# Mutating a minibinder against a Shouchella DUF5082 protein

The target is a DUF5082 domain-containing protein from Shouchella, possibly a single domain of it: MSDLQSVIQSMREVQQRLDNSSKTIFGLAKAKAESEKAYKIALRQEILTLKAAGHPATLILELAKGNEKIASLRLDRDIARETYKAGLDAMNNLRTEASLLQSILRWQNDMGS

The starting binder has 82 residues: NEFEREFRILLQLLRFLARKAEENGASKSVRKFVERLEDKVEREFAKFLGTDGDAEDFSEAMQIILRLLRKAYEKIIKEKRR

A model of the two together, with the target as the first chain:
């Protein structure tokens, strides 16, 4: 197999990984949105419960965030946010790699053509 | 896994660029730059084989390596235009 054919195969592999990453990132975006929704709904309900119980307005948010279920949902949201950011970073690296491969292939085609 | 596959692609590209640099009569300086980058990629690969790496550290390493790879490519092209 020629060196140029090897570079072409690398480009195909990177493109396949970009296609797969697009499906993965869509799922990560959905998980992030769902975890944010779940946290915000639960947090609002806890805030209303604490207000009805007579807790001082200046403390209600910190008290609500300290609730075990709210803290667990916040962790889930934070994990989903970071997982989504990592997925975007990986896709950007793949795009940069594809751009470099494309430049190299264009350079080789100009020489061979 | 994907770390291994990516490092394989990077090393393949570096070997391709090294060969093209020799064919085009690249200077000793440019050939040494490509050799040092090859060593860096191997060191990063060894780090991630040791199960110490995570996705964030890998993404940072990849950004640096891809920047240096583009620089190596540009150095090779610049010498050919002379």
């Amino acid at each position: 197999m020629s060196d140029l054919q090897s570079v072409i195969q690398s480009m195909r592999e990177v493109q396949q990984r970009l296609d797969n990453s697009s499906k993965t990132i869509f799922g990560l975006a959905k998980a992030k949105a769902e975890s944010e929704k779940a946290y915000k709904i639960a947090l609002r309900q806890e805030i209303l419960t604490l207000k009805a119980a007579g807790h001082p307005a200046t403390l209600i948010l910190e008290l609500a965030k300290g609730n075990e279920k709210i803290a667990s949902l916040r962790l889930d949201r934070d994990i989903a946010r970071e997982t989504y950011k990592a997925g975007l970073d990986a896709m950007n690296n793949l795009r940069t790699e594809a751009s470099l491969l494309q430049s190299i292939l264009r350079w080789q085609n100009d020489m061979g053509s | 896994n994907e770390f291994e596959r990516e490092f394989r692609i990077l090393l393949q590209l570096l070997r391709f660029l090294a060969r093209k640099a020799e064919e085009n009569g690249a200077s000793k300086s440019v050939r040494k730059f490509v050799e040092r980058l090859e060593d860096k990629v191997e060191r990063e690969f060894a780090k991630f084989l040791g199960t110490d790496g995570d996705a964030e550290d890998f993404s940072e390493a990849m950004q640096i390596i891809l920047r240096l790879l583009r620089k190596a490519y540009e150095k090779i092209i610049k010498e050919k235009r002379r």

The site is a helical surface. A nonpolar stretch formed by target Val7, Leu100, Leu101, Ile104, Trp107 and Met111 lies beside a more polar region around Arg17, Asn93 and Glu97. Binder helix 1 lays Leu13, Phe16 and Lys20 along the nonpolar stretch, while its Glu2 and Glu6 form salt bridges with target Arg17. Helix 3 runs from binder Ser59, at target Asn93, through Leu66 and Tyr73 to binder Lys80, at target Met111.

All structures and binding outcomes here are computational predictions, and none has been measured. Each mutant is built from, and compared with, the best design so far, called the incumbent.

## E2A/L66I

E2A/L66I is expected to reduce affinity sharply. In the incumbent, binder Glu2 pairs with target Arg17, and binder Leu66 rests against target Asn93, Thr96 and Glu97. Alanine removes the charge, while isoleucine branches nearer the backbone than leucine and suits a helix less well. The mutant has no reliably modelled binding mode, and either mutation could be responsible.

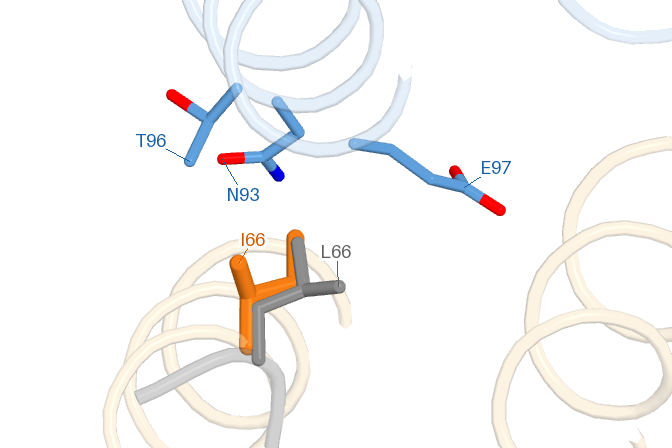
L66I beside target Asn93, Thr96 and Glu97, with the old side chain in gray, the new one in orange and target residues in blue. The close-ups each come from a single predicted structure, whose polar contacts are dashed; only those that persist from model to model count as bonds in the text.

## E6Y

E6Y brings a large predicted loss. Binder Glu6 lies between opposite charges on the target, attracted to Arg17 and close to the like charge of Glu97. Tyrosine puts a bulky neutral ring there, and no dependable complex emerges. This charged patch of the surface may be a poor place for such a ring.

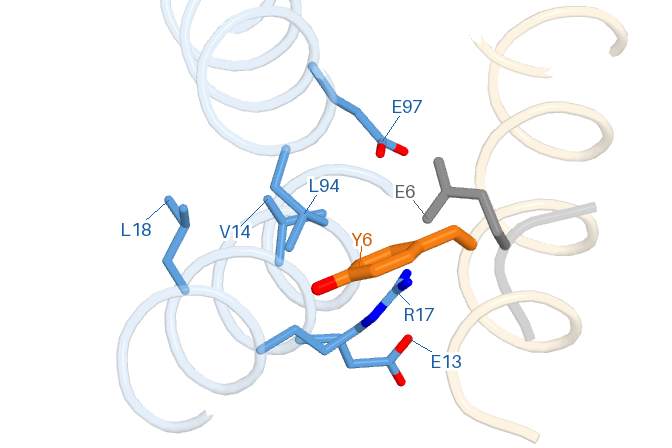
E6Y laid onto the earlier design's pose, with target Glu13, Arg17, Leu94 and Glu97 among the neighbors.

## K20A/L69N

Predicted binding is far weaker with K20A/L69N. Binder Lys20 lies along target Trp107 and Gln108, hydrogen bonding to the latter, and binder Leu69 covers target Leu100. Alanine lacks lysine's reach, and asparagine offers a polar amide to a nonpolar partner. The mutant's placement becomes uncertain, plausibly from lost packing, though the two effects cannot be separated.

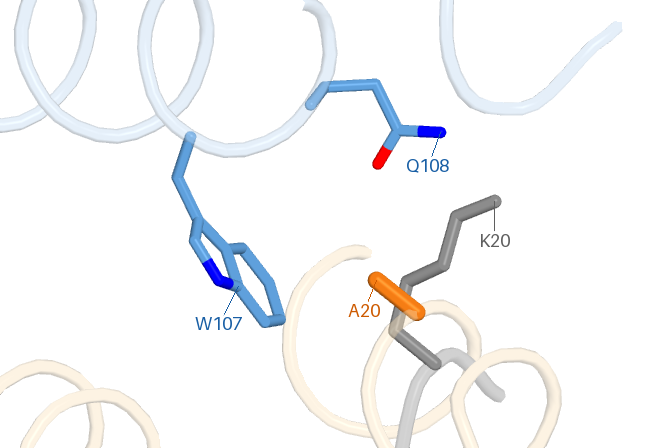
K20A with target Trp107 and Gln108.

## L66E

L66E underperforms by a wide margin in silico. It replaces the binder leucine that fits against target Asn93, Thr96 and Glu97, and no convincing docked structure remains. A carboxylate here would probably shed water while facing the negative charge of target Glu97. The neighbors are polar, but leucine can use the carbon portions of their side chains.

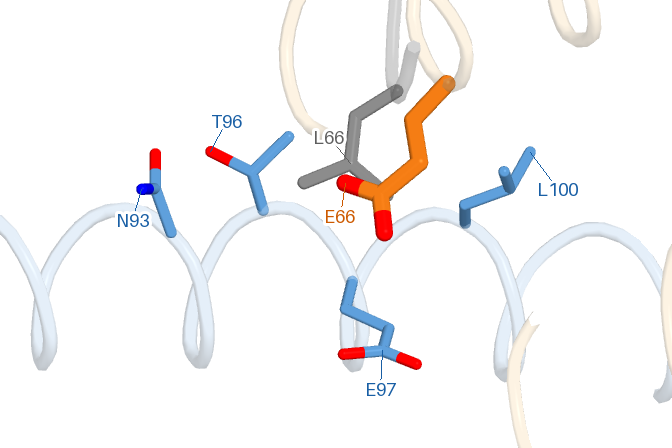
L66E laid onto the earlier design's pose, near target Asn93, Thr96, Glu97 and Leu100.

## Q63K

Q63K gives a predicted gain. Binder residue 63, on helix 3, only grazes target Asn93, whether it is glutamine or lysine. The added positive charge might complement nearby acidic groups, but the contacts do not explain the result. This mutant becomes the incumbent.

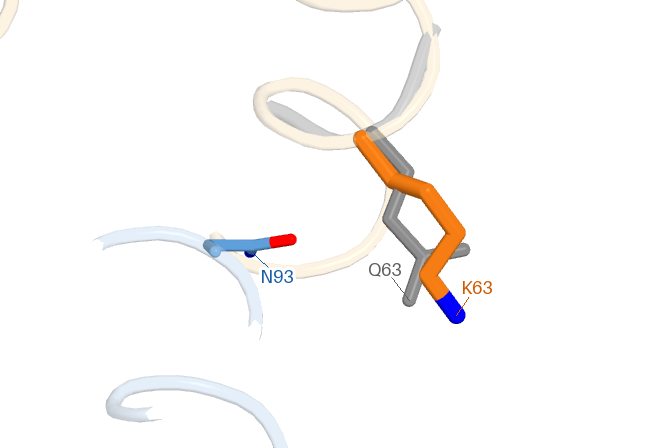
Q63K next to target Asn93.

## R70I/Y73F

R70I/Y73F is expected to reduce affinity greatly. Binder Arg70 leans on target Leu100. Binder Tyr73 spreads across target Leu100, Ser103, Ile104 and Trp107 and hydrogen bonds to the Ser103 backbone. Phenylalanine keeps the ring but lacks the hydroxyl for that bond, while isoleucine is shorter than arginine and uncharged. The complex is no longer modelled with confidence, and neither mutation can be singled out.

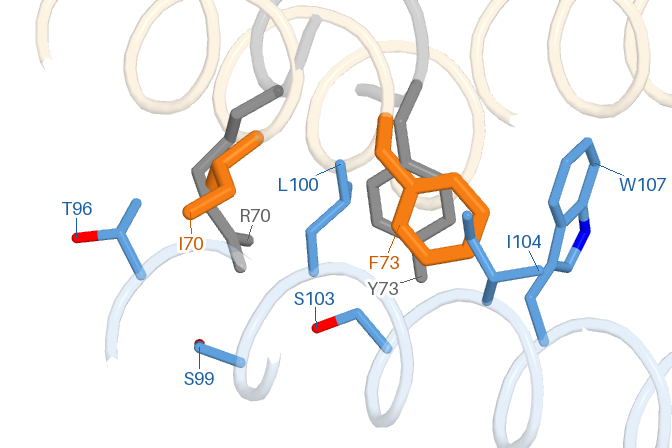
R70I/Y73F with target Ser99, Leu100, Ser103, Ile104 and Trp107 among the surrounding residues.

## S59N

Predicted binding is stronger with S59N. Binder Ser59, early in helix 3, hydrogen bonds through its backbone to target Asn93. Asparagine retains that bond, reaches the backbone of target Ala86 with another, and settles against target Asp89 and Ala90. The longer amide side chain seems to span a gap that serine leaves open. Asn59 joins Lys63 in the incumbent.

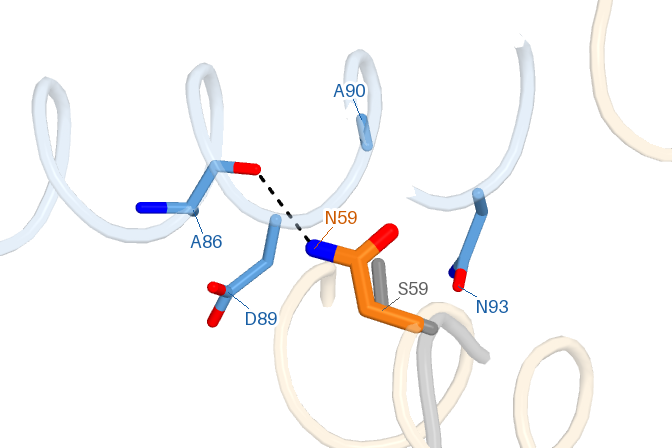
S59N with target Ala86, Asp89, Ala90 and Asn93.

## E6A

A large predicted loss follows E6A. Trimming binder Glu6 to a methyl group removes both its salt bridge with target Arg17 and its awkward proximity to target Glu97, and the binder finds no well-defined position. Since tyrosine also fares badly, excess bulk cannot be the whole explanation at position 6. Both replacements lack a long, charged side chain.

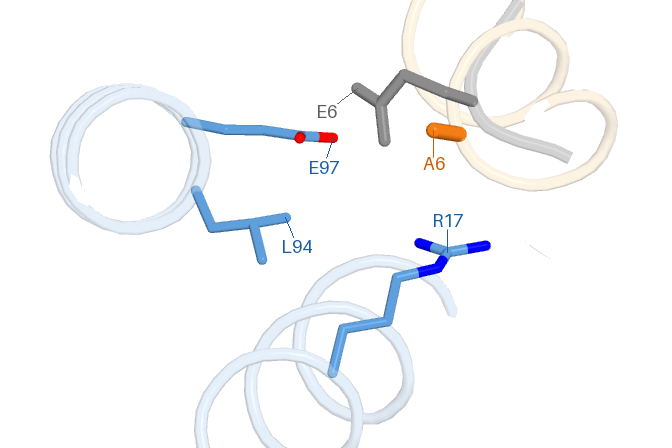
E6A with target Arg17, Leu94 and Glu97.

## E6R

E6R leaves predicted affinity essentially unchanged. Reversing the charge swaps partners: binder Arg6 forms a salt bridge with target Glu97 and lies against target Arg17, despite their like charges. Elsewhere, binder Arg5 pairs with target Glu13, binder Leu10 meets target Glu97, and binder Leu13 reaches target Val7.

The original salt bridge is therefore dispensable in the model. Position 6 appears to accept a long side chain of either charge, perhaps because the target offers both. The incumbent keeps Glu6.

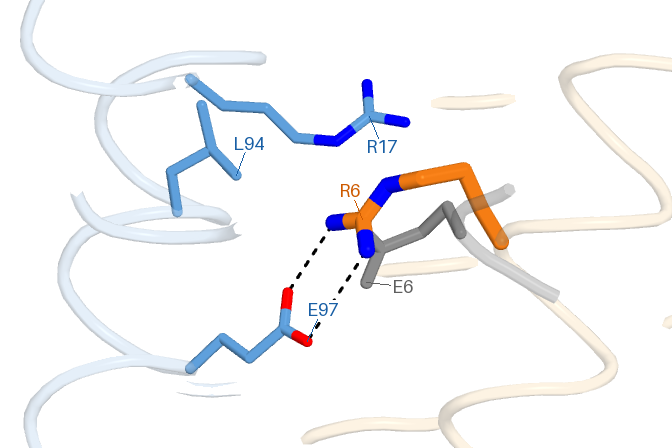
E6R with target Arg17, Leu94 and Glu97.

## L17F

L17F is expected to reduce affinity substantially. Binder Leu17 makes only glancing contact with target Ile104 and Trp107, whereas phenylalanine presses against both. Other contacts appear, including binder Phe16 with target Leu4 and binder Asn24 with target Met111, but binder Tyr73 loses its hold on target Leu100. The larger ring may disturb how the two binder helices sit together. Added contact does not guarantee a better fit.

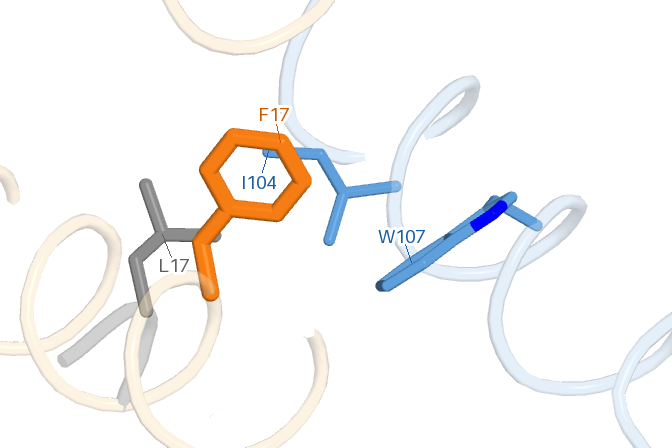
L17F with target Ile104 and Trp107.

## R82M

R82M is neutral in silico. The binder's last residue lies in a loop and has no persistent contact with the target as either arginine or methionine, so its charge probably matters little to the interface. Arg82 stays.

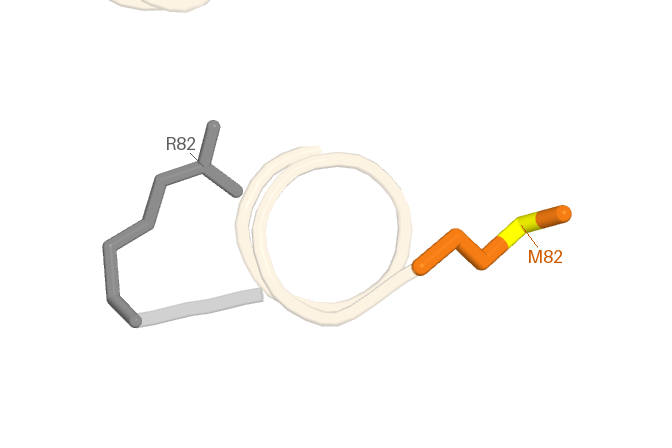
R82M, with the old binder laid onto the new pose and no target residue near enough to draw.

## E6R/M62H

E6R/M62H is expected to enhance affinity. Binder Met62 merely brushes target Asn93, while histidine sits against it and hydrogen bonds to target Glu97. Binder Arg6 gives up the glutamate's salt bridge and lies along target Arg17, this time without pairing with Glu97. Binder Arg5, Leu17 and Asn24 gain contacts with target Glu13, Ile104 and Met111, respectively.

Because E6R alone is neutral, the result points to His62, whose compact ring can both pack and donate a hydrogen bond. It may still depend on having Arg6 alongside. Both mutations enter the incumbent.

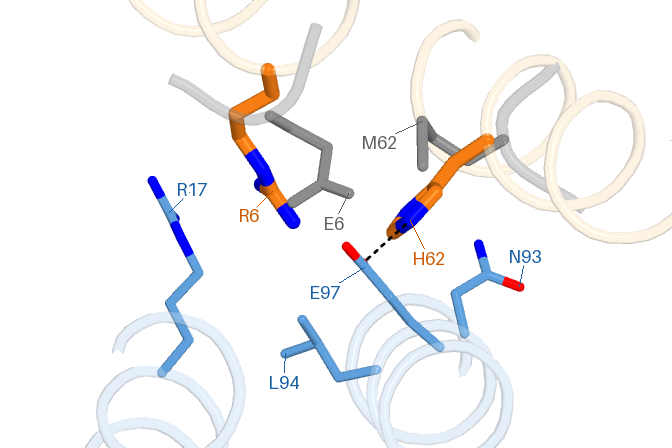
E6R/M62H with target Arg17, Asn93, Leu94 and Glu97.

## Q12R

Predicted binding holds steady with Q12R. Binder Gln12 hydrogen bonds to target Ser6 in the starting design but has no lasting partner in the incumbent. Arginine only skims that serine, suggesting a peripheral position with little to gain from extra length. The mutation is not kept.

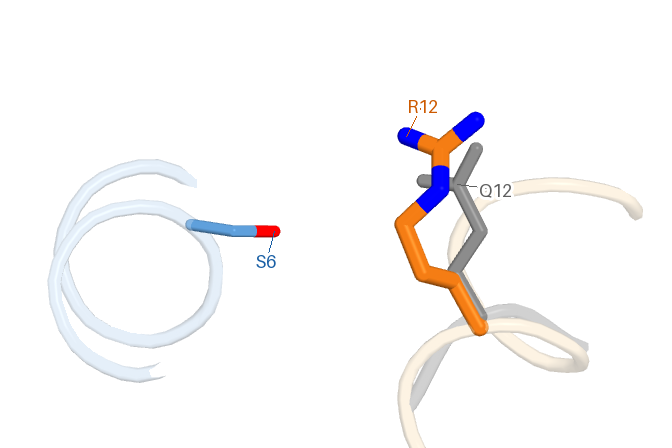
Q12R near target Ser6.

## R6F/L66F

R6F/L66F falls far below the incumbent in silico. Aromatic rings replace binder Arg6, beside target Arg17, and binder Leu66, against target Asn93, Thr96 and Glu97. No trustworthy arrangement of the complex results. The loss echoes the uncharged replacements at position 6, but crowding at position 66 could also contribute.

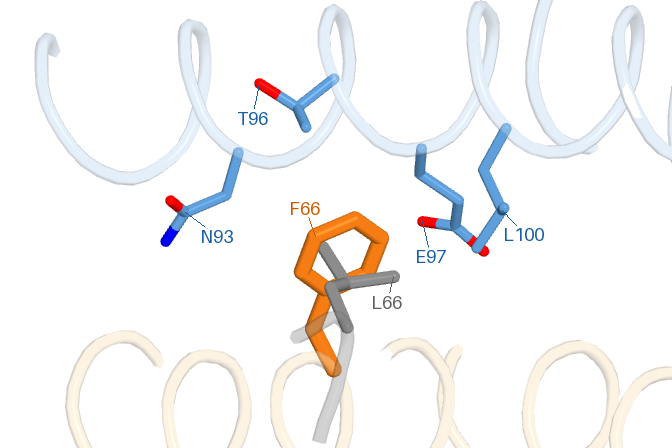
L66F with target Asn93, Thr96, Glu97 and Leu100.

## F16Y/I77K

F16Y/I77K produces no clear predicted gain or loss. Like the phenylalanine it replaces, binder Tyr16 contacts target Asp3, Val7 and Gln108; it adds a hydrogen bond to Gln108 but loses target Ile104. On helix 3, binder Lys77 makes much lighter contact with target Trp107 than isoleucine does. These changes may offset one another, or each may be minor. Neither is retained.

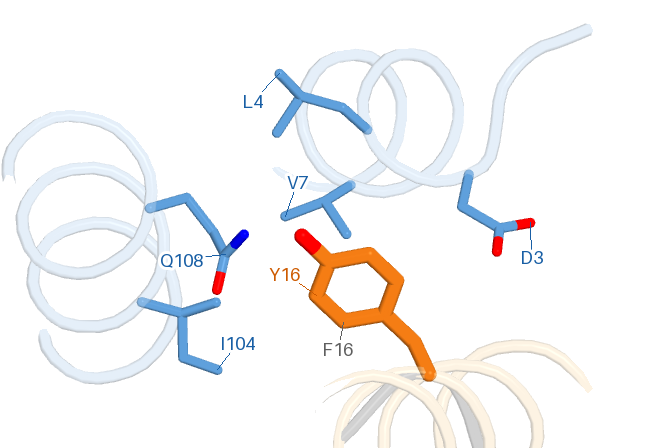
F16Y with target Asp3, Leu4, Val7, Ile104 and Gln108.

## D52N/I77K

With D52N/I77K, predicted affinity stays about level. Binder residue 52 is in a loop and does not engage the target in either form. Binder Lys77 again loosens the contact with target Trp107, while binder Phe16 and Asn24 lose target Ile104 and Met111, respectively. The tolerance of Lys77 in both pairings suggests that close packing at position 77 is optional. The incumbent stands.

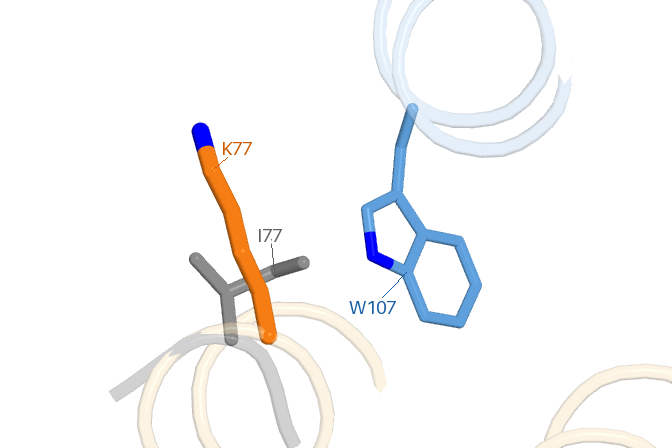
I77K beside target Trp107.

## E2D

E2D matches the incumbent in silico. Binder Asp2 preserves the salt bridge with target Arg17, and the shorter side chain no longer lies close to the like charge of target Glu13. Either acid apparently serves at this end of helix 1, and Glu2 remains.

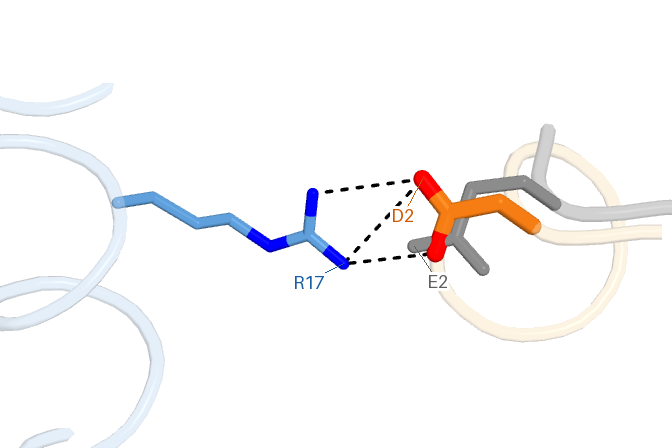
E2D with target Arg17.

## K20H/Y73M

Predicted binding is weaker with K20H/Y73M. Binder His20 keeps lysine's contact with target Trp107 but not with Gln108. Binder Met73 retains target Ile104 while giving up tyrosine's contacts with Leu100, Ser103 and Trp107, including the backbone hydrogen bond. A flexible methionine probably covers this surface less well than a broad ring, although His20 may share in the loss.

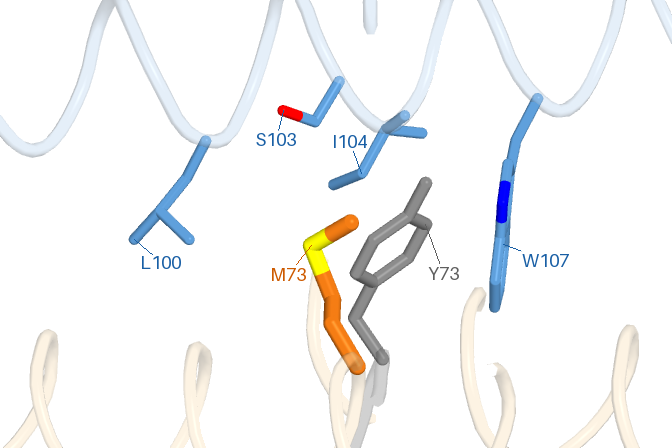
Y73M with target Leu100, Ser103, Ile104 and Trp107.

## N24L

N24L has no appreciable effect on predicted affinity. Binder Asn24 touches target Met111, and leucine extends that contact to target Trp107. The nonpolar pairing is chemically reasonable, but it lies at the rim of the site, where it may bury too little to matter. Asn24 is retained.

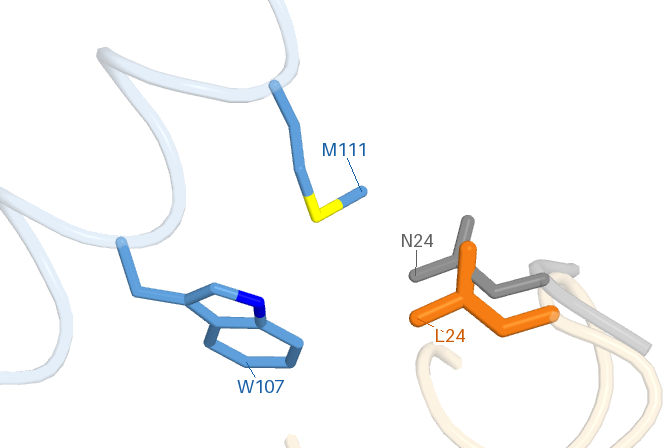
N24L with target Trp107 and Met111.

## The resulting design

The best design overall is the incumbent established by E6R/M62H, which carries E6R/S59N/M62H/Q63K relative to the start: NEFERRFRILLQLLRFLARKAEENGASKSVRKFVERLEDKVEREFAKFLGTDGDAEDFNEAHKIILRLLRKAYEKIIKEKRR

It far outperforms the starting binder in silico, and its interface is modelled with confidence.

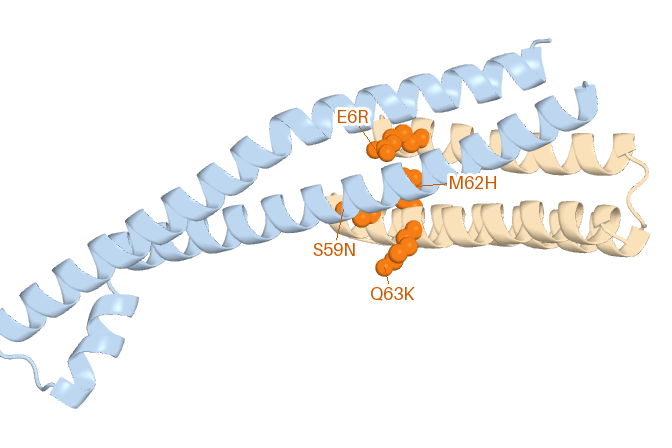
The whole final complex, with the target in pale blue, the binder in pale orange and the side chains that differ from the start as orange spheres.

## What the target asks of a binder

The predictions favor continuous cover of the target's nonpolar stretch, from Val7 and Leu100 through Trp107. Binder Leu13, Phe16, Leu17 and Lys20 supply it from helix 1, and Leu69, Arg70, Tyr73 and Ile76 from helix 3. Tyr73 combines broad packing with a hydrogen bond to the target backbone. The predictions favor keeping it, along with Lys20, Leu69 and Arg70, although the evidence for each comes from double mutants.

Along target Ala86 to Glu97, the predictions favor polar side chains that both pack and hydrogen bond: asparagine at binder position 59, and histidine at 62 in the company of Arg6. Lysine is favored at 63 for reasons that remain unclear, and leucine is the best-supported choice at 66. Near target Arg17, either acid serves at binder position 2, and position 6 appears to need a long, charged side chain.

The clearest changes to avoid are alanine or tyrosine at binder position 6, glutamate at 66 and phenylalanine at 17. The substitutions tried at binder positions 12, 24, 52, 77 and 82, at the rim or away from the site, offer no predicted advantage.